User: A histidine on a helical face sits within this site on an Hpt domain-containing protein from Nostocales. How does a nanobody meet it?

Target sequence: MNQGLSNFPDTQHSIDPAVLESLRVMLGNDEVIFAKVVQCYLEESPQLIQEISKSIHQQEAKNLAQTAHKLKSSSAAMGAMVIHNLCLKLENIGESGNLEGSVEQLYQLTQEFEKVETILQTKINNIQ

Starting nanobody: EVQLVESGGGLVQAGGSLRLSCVASGINYKIPYMAWYRQPPGNERDWVATIIFRYTIYADSVKGRFTVSRDNAKNTLYLQMNSLEPEDTATYYCWDPVARIWGQGTLVTVSS

Here is the predicted structure of the unmutated complex.
């Protein structure tokens, strides 16, 4: 129940509830499987964020693009579209080979993941 | 005006430990995203560790031996260095990647 919508022109929830509901339906409305899929995302995403940070600090453009692509894809499946869009920008930065702007995107990505983590953890806690 | 000031460097024997501090000063200045770098004598600066919000990331050469932490109340970044080796000899710098501000550095010398 996300009531804190932004007034920005490109208004996005941290989690798109329609996408998350579509995921639940695609998993057969099996609450246990749904919780496991969400849990996997919550466990794997921090590792991808840490690898993105390492790639930025070590100027590893190719690894940045590849890692950002992975998080972009899993975030879209989860309905985490703000994360998806930040990862798309990081993927493009890595593909360009010029890492200017990557630190700002990483800062925003990490800040956004804390919000997404809270929302998703709350949803799967209600299953248990 | 933002300043980063490192301290805690010195001479230590191999196998020893040392804790570095980086104090950030400035009105309303926060340090949610900070890094440690080091410059060995005659070499370029190398990334050591990063703290960004609750996440910490380490260069492979220091993982398991160094720990970065932050005290938001004191606006201070720490680097705990354990199991020091002579190869860890360097001037250590804190770095704010967003503001693009370096500290002045603190020298760590690890002797045999």
């Amino acid at each position: 129940m996300n009531q804190g919508l932004s007034n920005f022109p490109d208004t996005q929830h941290s989690i798109d509830p329609a996408v998350l509901e579509s995921l639940r339906v695609m998993l057969g409305n099996d609450e246990v499987i749904f919780a496991k899929v969400v849990q996997c995302y919550l466990e794997e995403s921090p590792q991808l964020i840490q690898e993105i940070s390492k790639s930025i600090h070590q100027q590893e453009a190719k690894n940045l693009a590849q890692t950002a692509h992975k998080l972009k894809s899993s975030s879209a499946a989860m309905g985490a579209m703000v994360i998806h869009n930040l990862c798309l920008k990081l993927e493009n930065i890595g593909e360009s080979g010029n890492l200017e702007g990557s630190v700002e995107q990483l800062y925003q990505l990490t800040q956004e993941f804390e919000k997404v983590e809270t929302i998703l953890q709350t949803k799967i806690n209600n299953i248990q | 005006e933002v300043q980063l000031v490192e301290s805690g460097g010195g001479l230590v024997q191999a196998g020893g430990s040392l804790r570095l501090s980086c104090v950030a000063s400035g009105i309303n200045y926060k340090i949610p995203y900070m890094a440690w770098y080091r410059q060995p004598p005659g070499n370029e600066r190398d990334w050591v560790a990063t703290i960004i919000f609750r996440y910490t990331i380490y260069a492979d050469s220091v993982k398991g031996r160094f720990t970065v932490s932050r005290d938001n109340a004191k606006n201070t970044l720490y680097l705990q260095m354990n199991s020091l080796e002579p190869e860890d000899t360097a001037t250590y710098y804190c770095w704010d990647p967003v503001a693009r501000i370096w500290g002045q550095g603190t020298l760590v010398t690890v002797s045999s």

Model: The target's H57 hydrogen-bonds with the nanobody's Y33, Y37 and T50, while CDR2 lies across the target's P46, Y107 and T110. Numbering runs sequentially along each chain, without an antibody scheme. All structures and binding effects here are computed, not measured.

User: With the starting design as the current lead, what does Y33M+P97M do?

Model: It is predicted to be very damaging. In the lead, Y33 of CDR1 bonds to the target's H57 and rests against V103, L106 and Y107, while P97 of CDR3 touches the target's V103. Methionine has neither ring nor hydroxyl, but the mutant has no reliable pose to show which replacement matters.

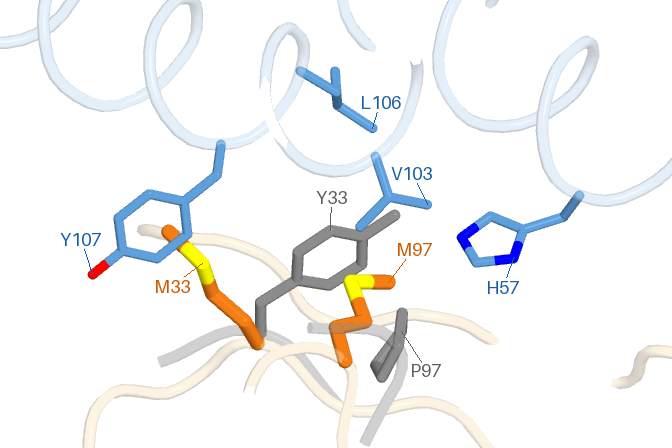
Y33M+P97M on the lead's pose near H57, V103, L106 and Y107, with old side chains gray, new ones orange and target residues blue. In every panel, a dashed line is a polar contact in that particular model; the text goes by what most predictions agree on, which may be fewer bonds.

User: And Y33F+Y55E?

Model: Computed binding goes down. Phenylalanine lacks the hydroxyl for bonding to the target's H57, and glutamate puts a charge where CDR2's Y55 covers the target's P46 and T110. Either could hurt; the mutant's placement is uncertain.

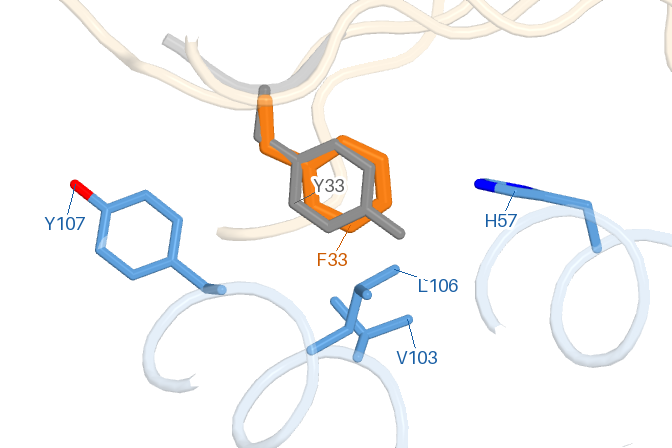
Y33F on the lead's pose, near target H57, V103, L106 and Y107.

User: What about I52V, in CDR2?

Model: This is predicted to weaken binding sharply. I52 lies against the target's L106 and T110, and valine, one carbon shorter, may underfill that space in this design. No dependable pose confirms it.

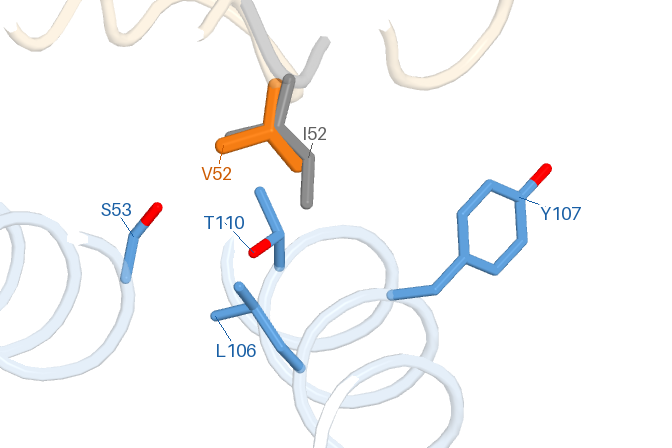
I52V on the lead's pose, near target S53, L106, Y107 and T110.

User: How does F53R+R54I fare?

Model: Computed binding drops steeply. The nanobody's F53 spans the target's Y107, T110, Q111 and E114, and its R54 forms a salt bridge with the target's E117. Isoleucine cannot keep that bridge, a possible cost, though the new contacts are unresolved.

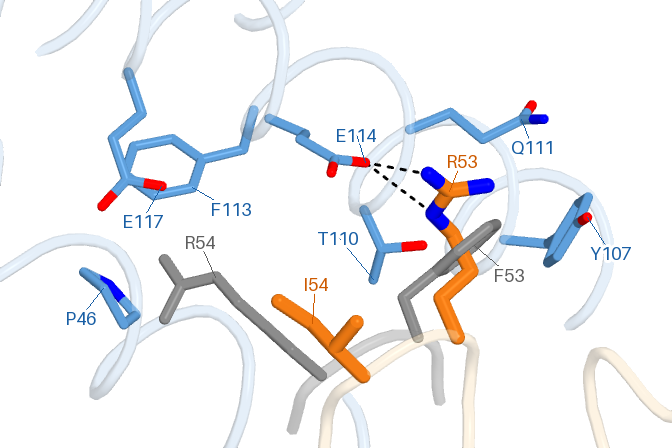
F53R+R54I near target Y107, T110, Q111, E114 and E117.

User: And I52A+F53R?

Model: The pair is predicted to be highly damaging. Alanine removes most of the side chain facing the target's L106 and T110, while a flexible, charged arginine replaces the neighboring ring. The mutant cannot be placed confidently, so the cause stays open.

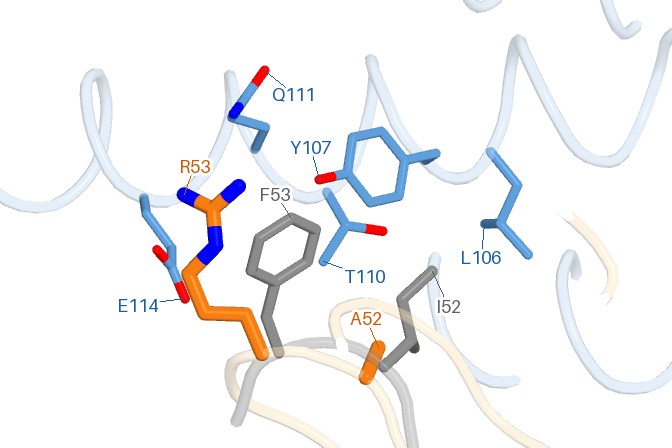
I52A+F53R on the lead's pose, near target L106, Y107, T110 and E114.

User: What happens with A35S+T50N?

Model: Predicted binding goes far down. CDR1's A35 only grazes the target's H57, whereas CDR2's T50 hydrogen-bonds to it. Asparagine can form such bonds too, but its different reach may not suit; the pose is too uncertain to tell.

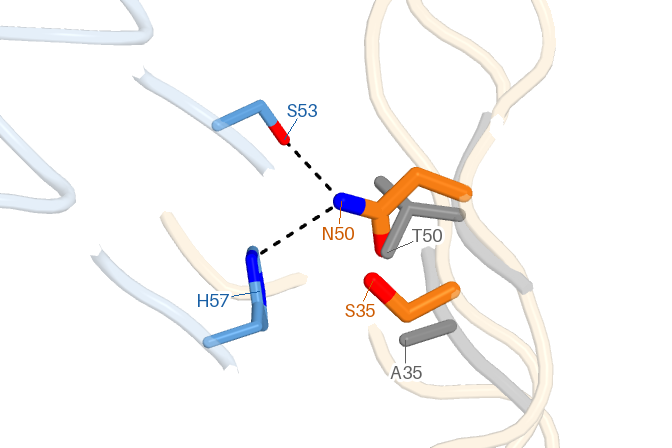
A35S+T50N near target S53 and H57.

User: What about P32A+Y33L, both in CDR1?

Model: They are predicted to weaken binding greatly. P32 leans on the target's Y107 and may stiffen the loop, and leucine cannot reproduce Y33's hydrogen bond to the target's H57. No trustworthy pose separates these possibilities.

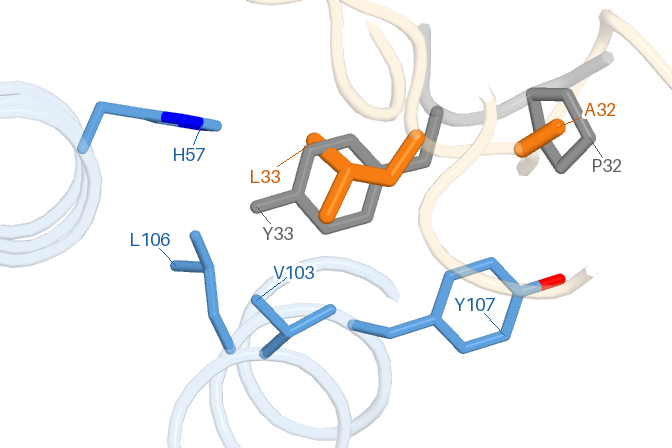
P32A+Y33L on the lead's pose, near target H57, V103, L106 and Y107.

User: And Y33E+T56L?

Model: This mutant is predicted to be severely damaging, and its pose is unsettled. CDR2's T56 bonds to the target's Q50 through backbone, which leucine could also do. Glutamate beside the target's nonpolar V103 and L106 is the likelier problem, although it is not isolated.

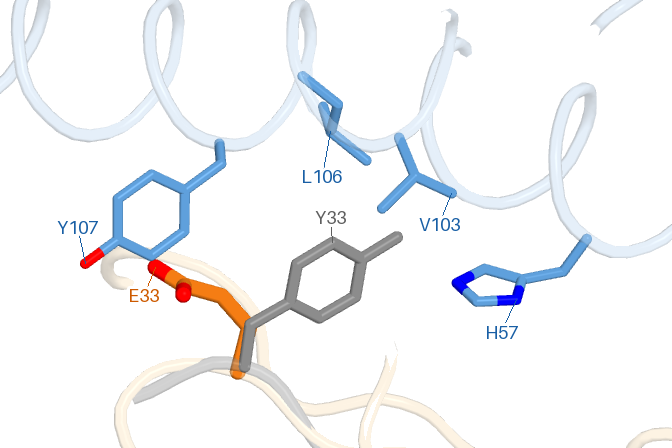
Y33E on the lead's pose, near target H57, V103, L106 and Y107.

User: What does F53S+Y55F do?

Model: It is predicted to strengthen binding greatly and becomes the current lead. The nanobody's S53 trades the ring's broad contact for a hydrogen bond to the target's T110. F55 keeps the target's P46 and T110 and adds I49, a nonpolar neighbor that plausibly suits a ring without a hydroxyl. Elsewhere, I52 gains the target's Y107, while Y33 loses the target's L106 and T56 its bond to Q50. Neither replacement can take sole credit.

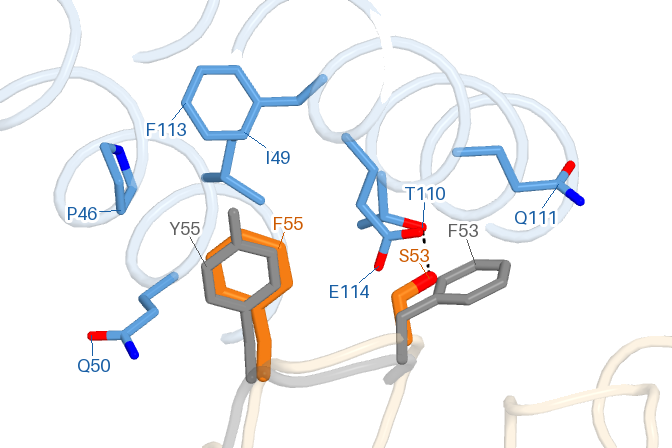
F53S+Y55F near target P46, I49, T110, Q111 and E114.

User: On that lead, what about I52L?

Model: Computed binding falls a long way. Leucine touches the target's L106, Y107 and T110 just as isoleucine does, but the nanobody's S53 loses its bond to T110 and its T50 no longer presses against the target's H57. The altered branching may shift its neighbors.

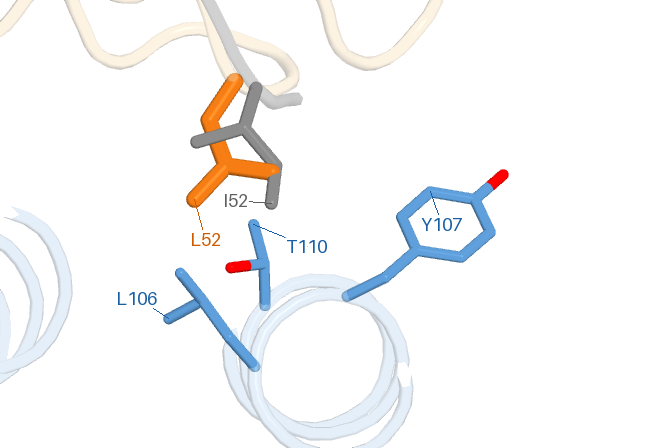
I52L near target L106, Y107 and T110.

User: And P32K+I52V?

Model: The combination is predicted to be advantageous, making it the current lead. K32 stays against the target's Y107, and V52 keeps Y107 and T110 but releases L106. Y33 regains the target's L106, and T56 its backbone bond to Q50. Since I52V alone is predicted to damage the starting design, valine's effect apparently depends on the surrounding replacements.

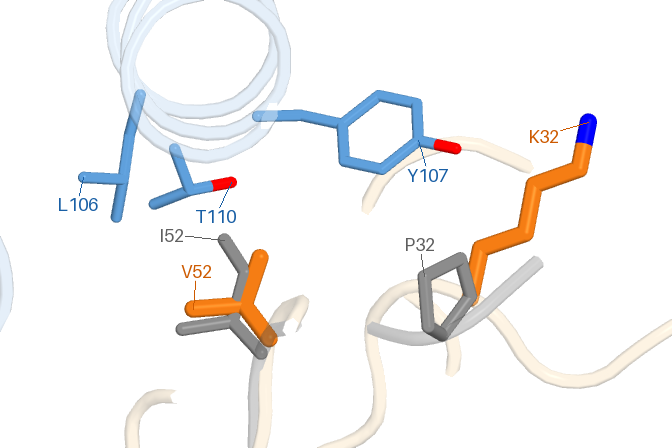
P32K+I52V near target L106, Y107 and T110.

User: How does K32L+P97E compare?

Model: It is predicted to be strongly damaging. L32 still touches the target's Y107 and E97 its V103, so the contacts do not explain this. Glutamate may be uncomfortable against a nonpolar residue near the target's acidic E104.

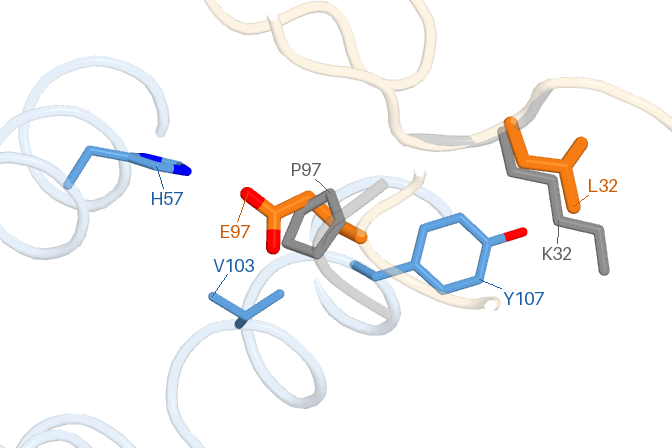
K32L+P97E near target H57, V103 and Y107.

User: What about F55Y+I57L, in CDR2?

Model: Computed binding goes down substantially. The lead's F55 reaches the target's P46, I49, T110 and F113; tyrosine loses I49 and F113 and picks up Q50, perhaps steering its hydroxyl away from nonpolar surface. L57 keeps the target's Q50 and S53 but loses K54. Backbone bonds from R54 to the target's E114 and T56 to its Q50 also vanish. Either replacement could contribute.

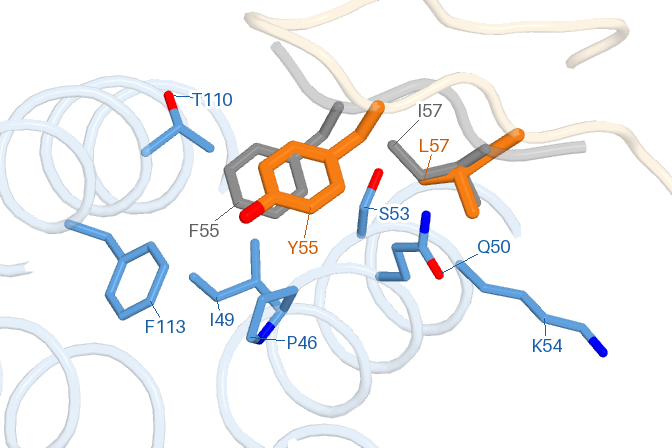
F55Y+I57L near target P46, I49, Q50, K54 and F113.

User: And Y33S alone?

Model: It is predicted to weaken binding. The nanobody adopts a different pose, with S33 touching the target's M26 and bonding to its backbone, instead of meeting H57, V103, L106 and Y107. This suggests the tyrosine helps hold the nanobody at its site.

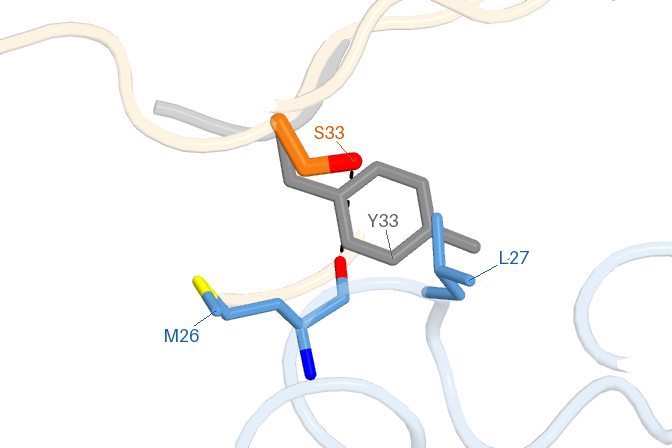
Y33S near target M26 and L27, with the old binder laid onto the new pose.

User: What does Y33L+S53N do?

Model: Predicted binding falls heavily, with no convincing pose. Leucine forfeits Y33's bond to the target's H57, and asparagine may be unable to match serine's short-range bond to the target's T110.

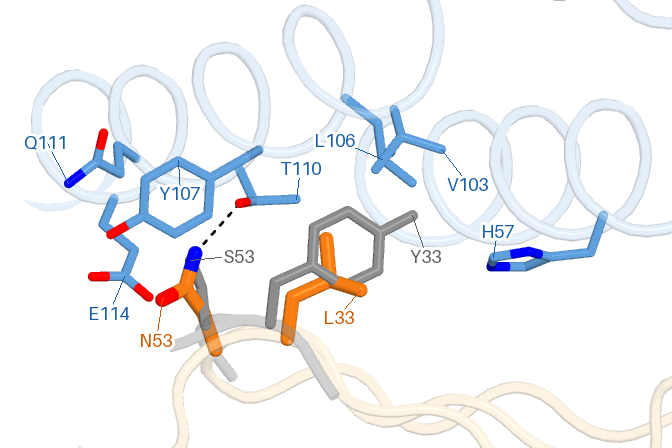
Y33L+S53N near target H57, Y107, T110 and Q111.

User: And Y58R+V98H?

Model: These are predicted to be very damaging. CDR2's Y58 just brushes the target's K54, which could repel arginine, and histidine makes CDR3's V98 contact with the target's Y107 more polar. Both explanations are tentative without a reliable pose.

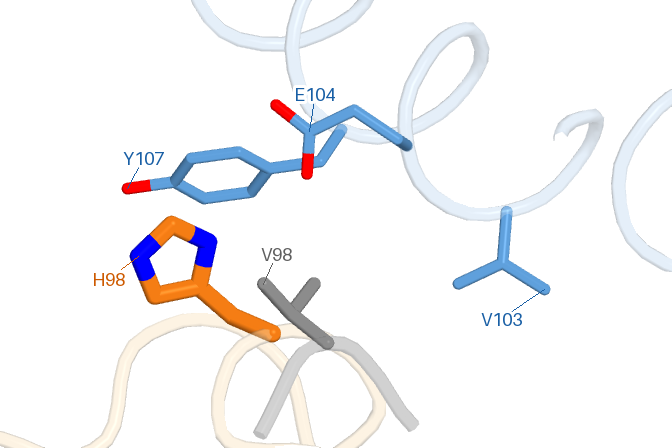
V98H near target V103, E104 and Y107.

User: What about I57V?

Model: It is predicted to be tolerated, with binding about unchanged, so the current lead keeps isoleucine. Valine holds the target's Q50 and K54 but loses its S53, and R54 loses its backbone bond to the target's E114. The remaining contacts seem to suffice.

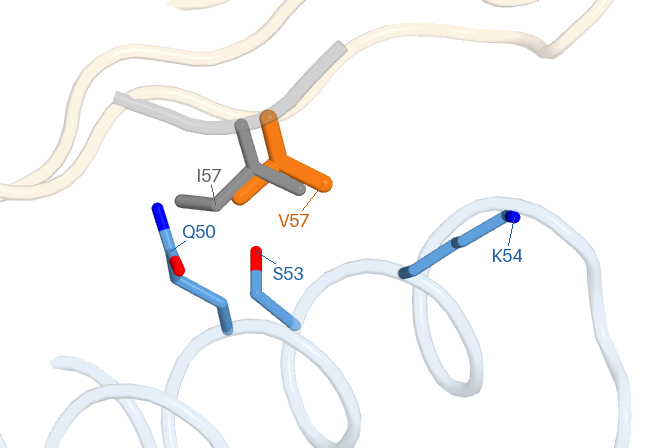
I57V near target Q50, S53 and K54.

User: And V98L?

Model: Computed binding goes up, and this mutant becomes the current lead. Valine touches the target's Y107; the longer leucine also reaches V103 and E104, probably filling space beside that helix. The nanobody's R54 additionally settles against the target's E114.

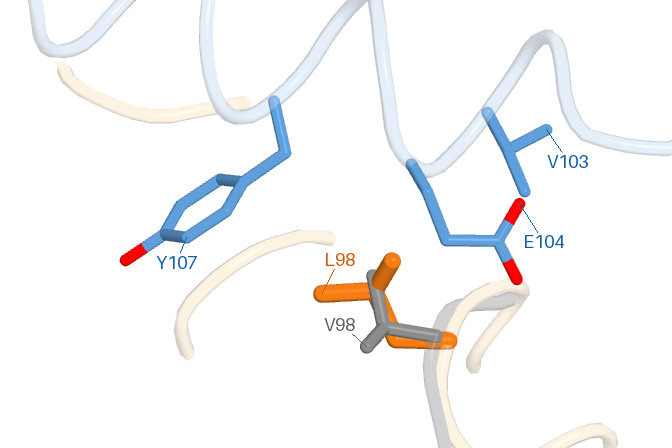
V98L near target V103, E104 and Y107.

User: Which design is best overall?

Model: That one, carrying P32K+I52V+F53S+Y55F+V98L. It is predicted to bind far more strongly than the start, with a confidently modelled interface.

Final nanobody: EVQLVESGGGLVQAGGSLRLSCVASGINYKIKYMAWYRQPPGNERDWVATIVSRFTIYADSVKGRFTVSRDNAKNTLYLQMNSLEPEDTATYYCWDPLARIWGQGTLVTVSS

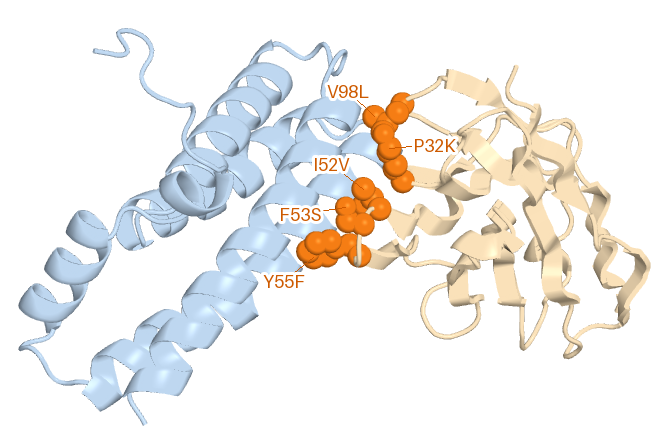
The final complex, with the target pale blue, the binder pale orange and side chains that differ from the start as orange spheres.

User: So what does this target want from a binder?

Model: The predictions favor hydrogen-bonding partners around the target's H57, supplied by Y33, Y37 and T50, with Y33's ring also covering the target's V103, L106 and Y107. They favor nonpolar side chains on nonpolar patches: F55 on the target's P46, I49 and F113, and L98 on its V103 and Y107. Beside the target's T110 they favor compact V52 and a small, hydrogen-bonding S53, though support for these, F55 and K32 comes from paired replacements.

The final model also retains W47 against the target's K54, H57 and Q58, and salt bridges from R54, D60 and R100 to the target's E117, K54 and E104, respectively. Nanobody position 57 accepts isoleucine or valine.

The predictions argue against losing Y33 or placing leucine at 52 and, less certainly, against arginine at 53, tyrosine at 55 or glutamate at 97. A replacement should be judged with its neighbors, since even one carbon's effect can depend on them.